A cysteine, set just after a proline in a short helical stretch, was the most distinctive residue of this site. It belonged to the target, a metal-sulfur cluster assembly factor from Actinomycetota, in a sequence that may represent only one domain of the protein. The site also took in a loop bearing threonine, serine and glutamine, a second loop with a tryptophan, and one face of a long helix. The structures and changes in binding described here were all predicted by computation, not measured.

The target sequence: MSEHRLDEPVYDALRQIIDPCSAASASPMNLVEMGLIDKVNYSADDSRVDVFLRLTSPQCLMIAYMTKAARRLISEIPGVQQVEVHADSGLDWAPSMIHEEAKHRRRLQLEVLAASHSTSSESCTAHPDLATTS

The starting design, a helical minibinder of 92 residues: SPISDMEFHIIQHITVFLAMSYKYGASKDEIRAFIYWLKKKGADPEIVRIMKKFLREGDAEGAMEDFIDWVKRNFGFLEEYVKNAMRYVLNN

Co-folded model of the target and the binder:
């Protein structure tokens, strides 16, 4: 029973990869907490890891990035010689699949931002400042 | 909560799709597929109209401006984040 626990190192590697759609937002999420990992399979006989992704949309614009990052990081795990990344149709993911801690983190950030925006729009400072285009 | 999870998800995808379309171009088939997805997810009809205009005219920059205006009117607290996210994609 010596080969059964590559799941934790694989998931640790996947947690290092930021979902590209979230990367430019105020609340980036890694692939695991975003709910993009359907399952991970390890074959000891082939020294092979298969990662099954659940995509957030059919628009596979970032699959190449995620595939490349996953192959690189998972290949560094001792006992792994091959990595294959599989993607679904992008129709099954829903926001409820985001891990609760990540949803909570995003909600707090958005609430702070909304509160700051309301305060800024109520605060009017009429200065004779001639702002230039930039 | 100032925005639902699905509303924010849709805004993130439009932001990335438009910036990528501006940077690399998008085929009419890609724009049609994205419009189908928006409708399926219940996007605001004005967003669908913006994207249909993009499909007809091929003007990604104009579509980005229209979308930013929509964000300003409907989710003003997200305007700067959308602009920054587009800038991030464009500068990558």
């Amino acid at each position: 029973m010596s080969e059964h626990r590559l799941d934790e190192p694989v998931y640790d590697a996947l947690r290092q990869i930021i979902d590209p759609c979230s990367a430019a937002s105020a609340s980036p999420m890694n692939l695991v907490e975003m709910g993009l990992i359907d399952k991970v399979n390890y074959s000891a006989d082939d020294s092979r890891v298969d990662v099954f992704l659940r995509l957030t949309s059919p628009q596979c614009l970032m699959i190449a990035y995620m595939t490349k990052a996953a192959r690189r990081l998972i290949s560094e795990i001792p006992g792994v010689q091959q990595v294959e990344v599989h993607a679904d149709s992008g129709l099954d993911w829903a926001p409820s699949m985001i891990h609760e801690e990540a949803k909570h983190r995003r909600r707090l950030q958005l609430e702070v931002l909304a509160a700051s925006h309301s305060t800024s729009s109520e605060s009017c400072t009429a200065h004779p400042d001639l702002a230039t285009t930039s | 909560s100032p925005i639902s999870d699905m509303e924010f998800h849709i805004i993130q995808h439009i932001t990335v799709f438009l910036a990528m379309s501006y940077k690399y171009g998008a085929s009419k088939d890609e724009i049609r597929a994205f419009i189908y997805w928006l409708k399926k997810k219940g996007a605001d009809p004005e967003i669908v109209r913006i994207m249909k205009k993009f499909l007809r005219e091929g003007d990604a920059e104009g579509a980005m401006e229209d979308f930013i205006d929509w964000v300003k009117r409907n989710f003003g607290f997200l305007e700067e984040y959308v602009k920054n996210a587009m800038r991030y994609v464009l500068n990558n």

At the outset, the binder's first helix lay across the site. Its H9 and H13 hydrogen-bonded to the target's T56, its D5 formed a salt bridge with R106, and its F8 rested against R106 and L110. From the second helix, F34 and W37 met the target loop running from S57 to Q59, and from the fifth, F77 met the long helix. Each trial made one or more substitutions in the template, meaning the best design up to that point, and was compared with it.

The first trial was F77L, which, per the model, probably lowered affinity for the target. The phenylalanine, in the binder's fifth helix, had covered the target's L110, L113, A114 and H117, a largely nonpolar patch suited to a broad ring. With leucine, the binder could not be placed on the target with any confidence, so there were no new contacts to interpret. The starting design remained the template.

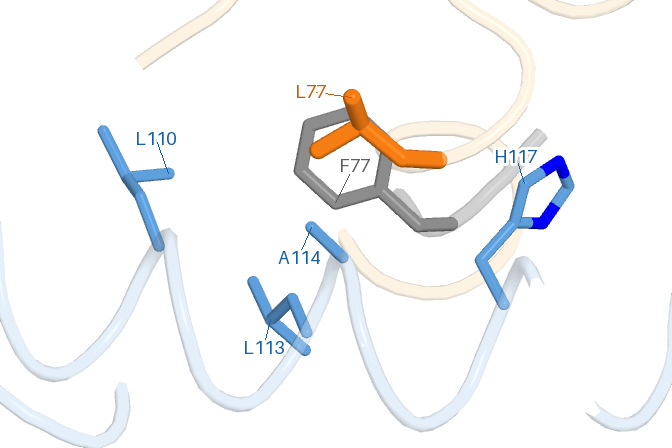
F77L is shown with the old side chain in gray, the new one in orange and the target's L110, L113, A114 and H117 in blue. Here and below, any dashes link polar atoms that lie close in one sampled model; a bond that most other predictions lack is treated as absent in the text.

Taken alone, the K41W variant was predicted to bind about as tightly as the template. The lysine, in the binder's second helix, had only grazed the target's W93, and the tryptophan settled against neighboring A94. Elsewhere, the binder's H13 reached C21, and its W37 hydrogen-bonded to the backbone of T56. These added contacts brought no evident benefit, for reasons the structure left unclear, and the substitution was dropped.

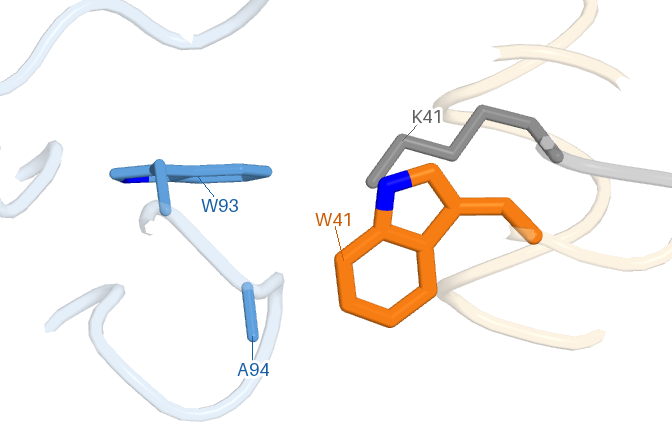
K41W is shown beside the target's W93 and A94.

Modeling suggested that, upon S1T, the binder retained its affinity. Serine at the very start of the chain had brushed the target's R107 and E111, whereas threonine, larger by a methyl group, leaned against R107. The binder's H13 again picked up C21, while its P2 lost touch with L110. A chain end is often mobile, which may be why this small exchange counted for little. The template was unchanged.

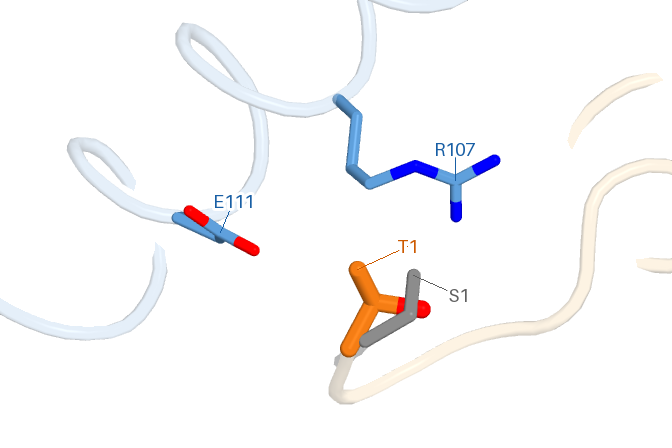
S1T is shown with the target's R107 and E111.

With V89Y applied, binding was predicted to be enhanced. Valine, near the end of the binder's fifth helix, had made no lasting contact with the target. Tyrosine reached across to hydrogen-bond with the backbone of P20 and C21 and to lie against A24. The binder's K41 also gained a hydrogen bond to the backbone of W93. Tyrosine carries a hydroxyl at the tip of a long, rigid ring, and that combination plausibly let an idle position engage exposed backbone around the cysteine. This variant became the template.

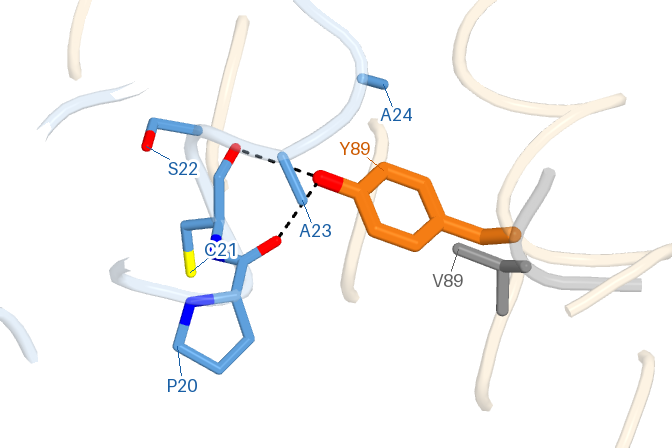
V89Y is shown beside the target segment from P20 to A24.

As for F17L, the binder ended up binding about as well as before in the model. Phenylalanine in the first helix had rested on the target's Q59, which the shorter leucine only skimmed, and the binder's Q12 stopped nestling against C21. Neither contact appeared to bear much load. The template kept F17.

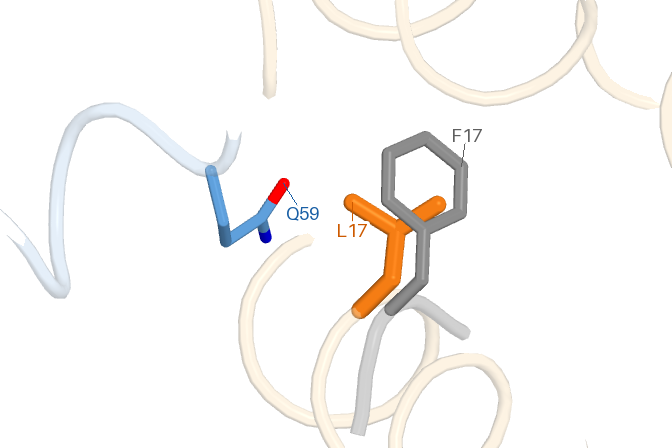
F17L is shown next to the target's Q59.

Per the model, D5Y+F77N probably lowered affinity by a large margin. Aspartate in the binder's first helix had touched the target's P95 and, in this template, formed salt bridges with K103 and R106. Tyrosine spread over P95, K103, R106, R107 and L110 and hydrogen-bonded to the backbone of K103, but it had no charge to offer these basic residues. At position 77, asparagine kept A114 and H117 but lost L113. The binder's P2 also came away from A114, and its Q12 no longer lay against C21. Both the missing salt bridges and a polar amide on a nonpolar patch could have hurt, and the trial could not apportion the loss. Neither substitution was kept.

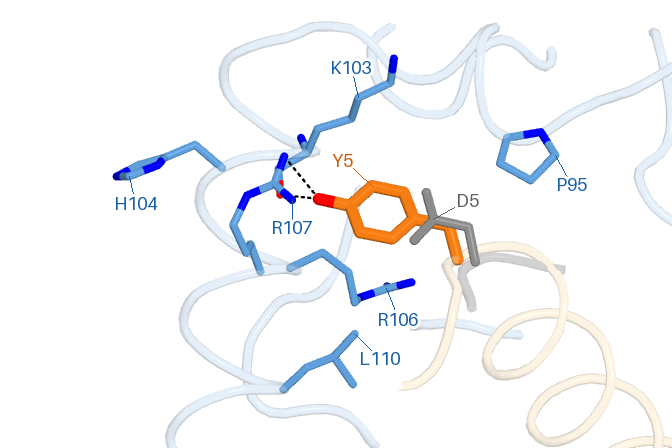
D5Y is shown among the target's P95, K103, H104, R106, R107 and L110.

On its own, the F77S variant was expected to bind less tightly than the template. Like asparagine, serine stayed near the target's A114 and H117 but fell short of L113, and the same contacts of the binder's P2 and Q12 disappeared. A small polar side chain presumably left bare much of the surface that the ring had buried. Phenylalanine stayed.

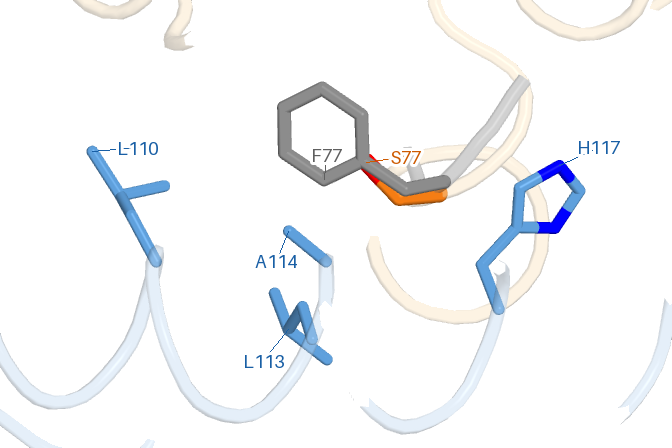
F77S is shown against the target's L110, L113, A114 and H117.

Modeling suggested that, upon M6V+F77Y, the binder lost affinity. Methionine in the first helix had lain against the target's P95, which the shorter valine hardly reached. Tyrosine at 77 preserved the contacts with L113, A114 and H117, although the binder's P2 and Q12 again slipped off A114 and C21. The cost might have come from poorer cover of P95, from valine's modest helix propensity, or from the added hydroxyl at 77. Because the substitutions came together, neither could be singled out, and both were discarded.

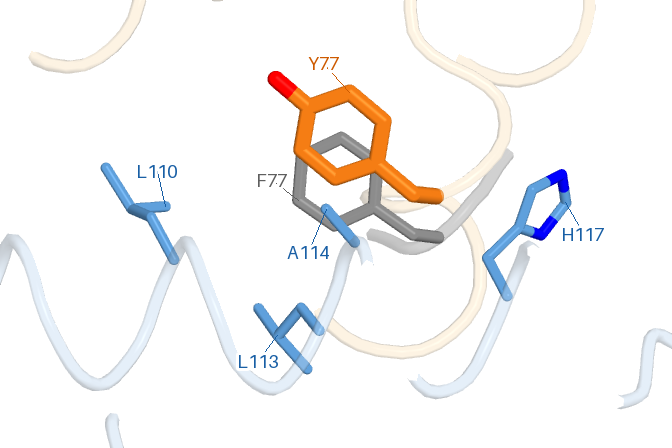
F77Y is shown with the target's L110, L113, A114 and H117.

With Q12E applied, predicted binding was maintained. Glutamine in the binder's first helix had touched the target's C21 and hydrogen-bonded to its backbone. Glutamate, which lacks the amide's hydrogen-bond donor, formed a salt bridge with R106 instead. One polar interaction seemed to have been traded for another of similar worth, and the template kept Q12.

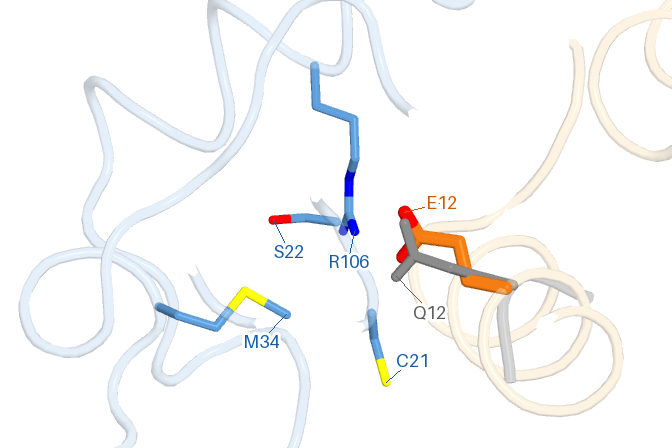
Q12E is shown with the target's C21, S22, M34 and R106.

As for F77V, the binder ended up with weaker computed binding. Valine still touched the target's L113, A114 and H117, while the binder's P2 lost A114 and its K40 gained L91. Touching the same residues need not mean burying the same area. Together with the leucine and serine results, this suggested that the patch rewarded the size and flat shape of phenylalanine, and that being nonpolar was not enough. The substitution was set aside.

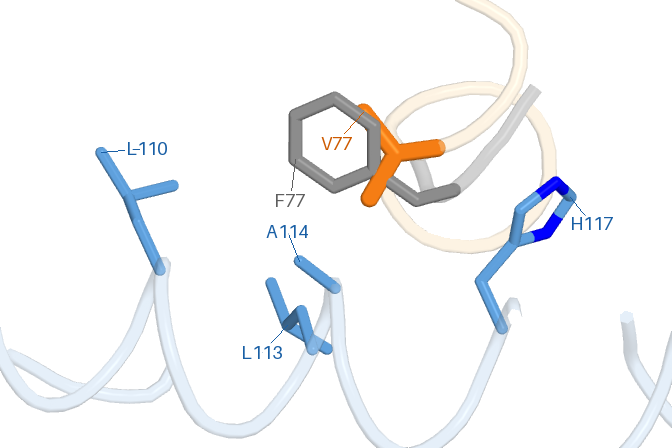
F77V is shown facing the target's L110, L113, A114 and H117.

Per the model, P2V+V16F probably boosted affinity. In the binder's opening loop, valine touched the target's A114 just as proline had. In the first helix, V16 had reached only C21, whereas phenylalanine lay against P20, C21, Q59 and M62. The binder's I3 gained L110 and its H13 gained M62, while Q12 gave up both its hydrogen bond and its close contact with C21. A ring bridging the cysteine segment and M62 was the more obvious structural explanation, but neither substitution was tested alone, so the credit belonged to the pair. Both entered the template.

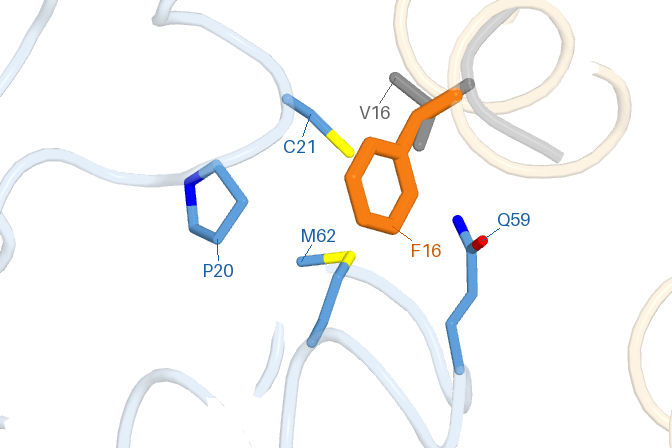
V16F is shown among the target's P20, C21, Q59 and M62.

Taken alone, the H9G variant was predicted to bind less tightly than the template. Histidine in the binder's first helix had fitted against the target's T56 and W93 and hydrogen-bonded to the backbone of T56. Glycine held on to neither residue. One turn along the helix, H13 also lost its hydrogen bonds to S57 and Q59. Removing the ring probably left a gap, and glycine's flexibility may have loosened the helix that presented H13. The template kept H9.

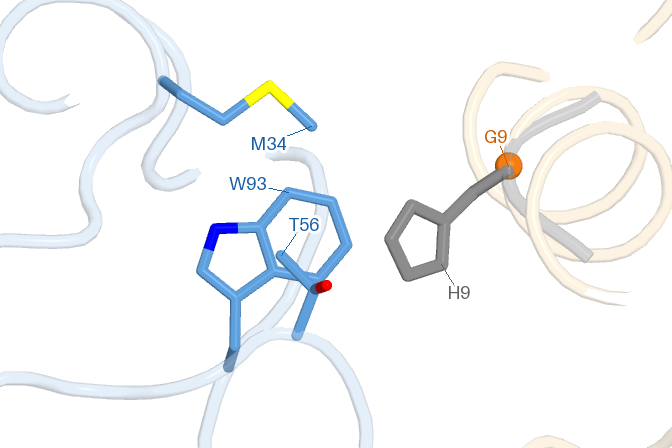
H9G is shown with the target's M34, T56 and W93.

Modeling suggested that, upon H13E, the binder gained affinity. This first-helix histidine had hydrogen-bonded to the target's T56, S57 and Q59, with a further bond from its backbone to Q59, and had pressed against C21, T56, S57 and M62. Glutamate kept all those hydrogen-bond partners but fitted snugly only against C21, and the binder's H9 lost its bond to the T56 backbone. The contacts alone therefore did not explain the gain. One possibility was that a carboxylate, a strong acceptor, suited the loop's hydroxyl and amide donors better than an imidazole did. H13E was carried into the template.

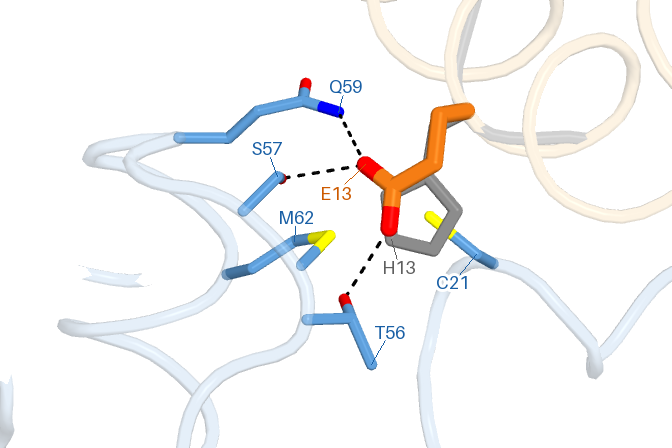
H13E is shown with the target's C21, T56, S57, Q59 and M62.

With F8V applied, binding was expected to hold steady. Valine in the binder's first helix touched the target's R106 and L110, as phenylalanine had. Nearby, the binder's I3 left L110 and made a backbone hydrogen bond to R107, and its D5 gained a salt bridge with that arginine. Either the ring was dispensable here or the new polar contacts made up for it. The template retained F8.

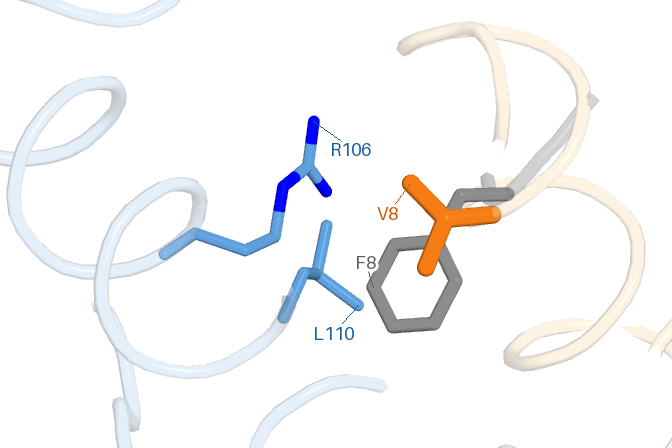
F8V is shown beside the target's R106 and L110.

As for V2Y, the binder ended up with much the same modeled affinity. Valine in the opening loop had touched the target's A114, while tyrosine found no stable partner, and the binder's K40 picked up L91. The contact at position 2 thus appeared to be of little consequence. Valine remained.

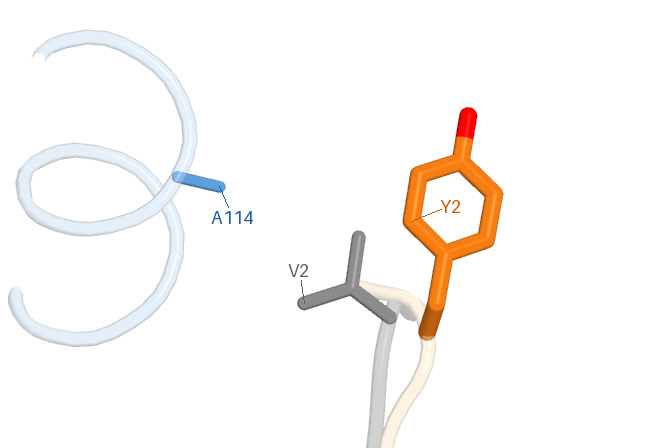
V2Y is shown near the target's A114.

Per the model, G62K probably did not alter affinity. This position, in the binder's fourth helix, lay away from the interface, and neither glycine nor lysine engaged the target. Lysine generally suits a helix better than glycine does, but no advantage showed here, and the substitution was not adopted.

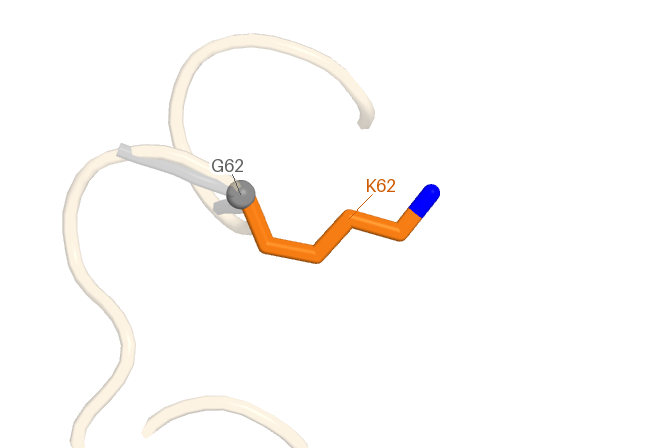
G62K is shown with no target residue close enough to be drawn.

The best design overall carried P2V+H13E+V16F+V89Y. It was predicted to bind far better than the starting design, and its interface was modeled with confidence.

The final sequence: SVISDMEFHIIQEITFFLAMSYKYGASKDEIRAFIYWLKKKGADPEIVRIMKKFLREGDAEGAMEDFIDWVKRNFGFLEEYVKNAMRYYLNN

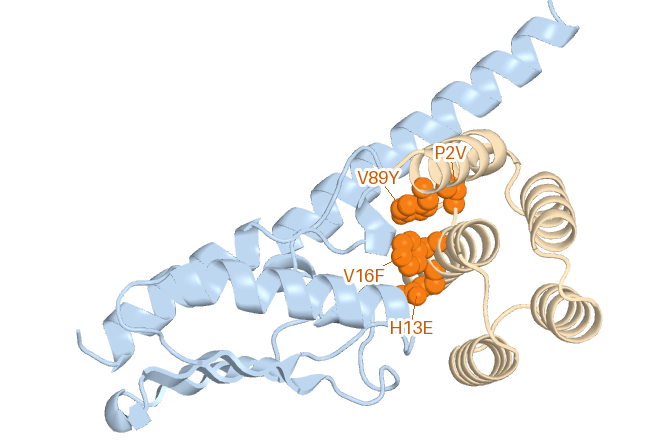
The whole final complex is shown with the target in pale blue, the binder in pale orange and the side chains that differ from the start as orange spheres.

For this target, the predictions favored a binder that closed around the cysteine segment while holding both the T56 loop and the long helix. They favored tyrosine at binder position 89, reaching the backbone of P20 and C21, and glutamate at 13, hydrogen-bonding to T56, S57 and Q59. Phenylalanine at 16, spanning P20, C21, Q59 and M62, also belonged to the preferred design, though its benefit was seen only alongside P2V. Histidine at 9, against T56 and W93, and phenylalanine at 77, over L113, A114 and H117, were the residues to preserve. Keeping an acid at 5 near R106 and methionine at 6 on P95 looked prudent, on evidence from paired substitutions only. The binder's W37 lay along T56 to P58 and against L91 but was never varied, while positions 1, 2, 8, 12, 17, 41 and 62 tolerated the single substitutions tried. The predictions argued against glycine at 9, against smaller side chains at 77, whether polar or not, and against assuming that extra contacts alone would tighten binding.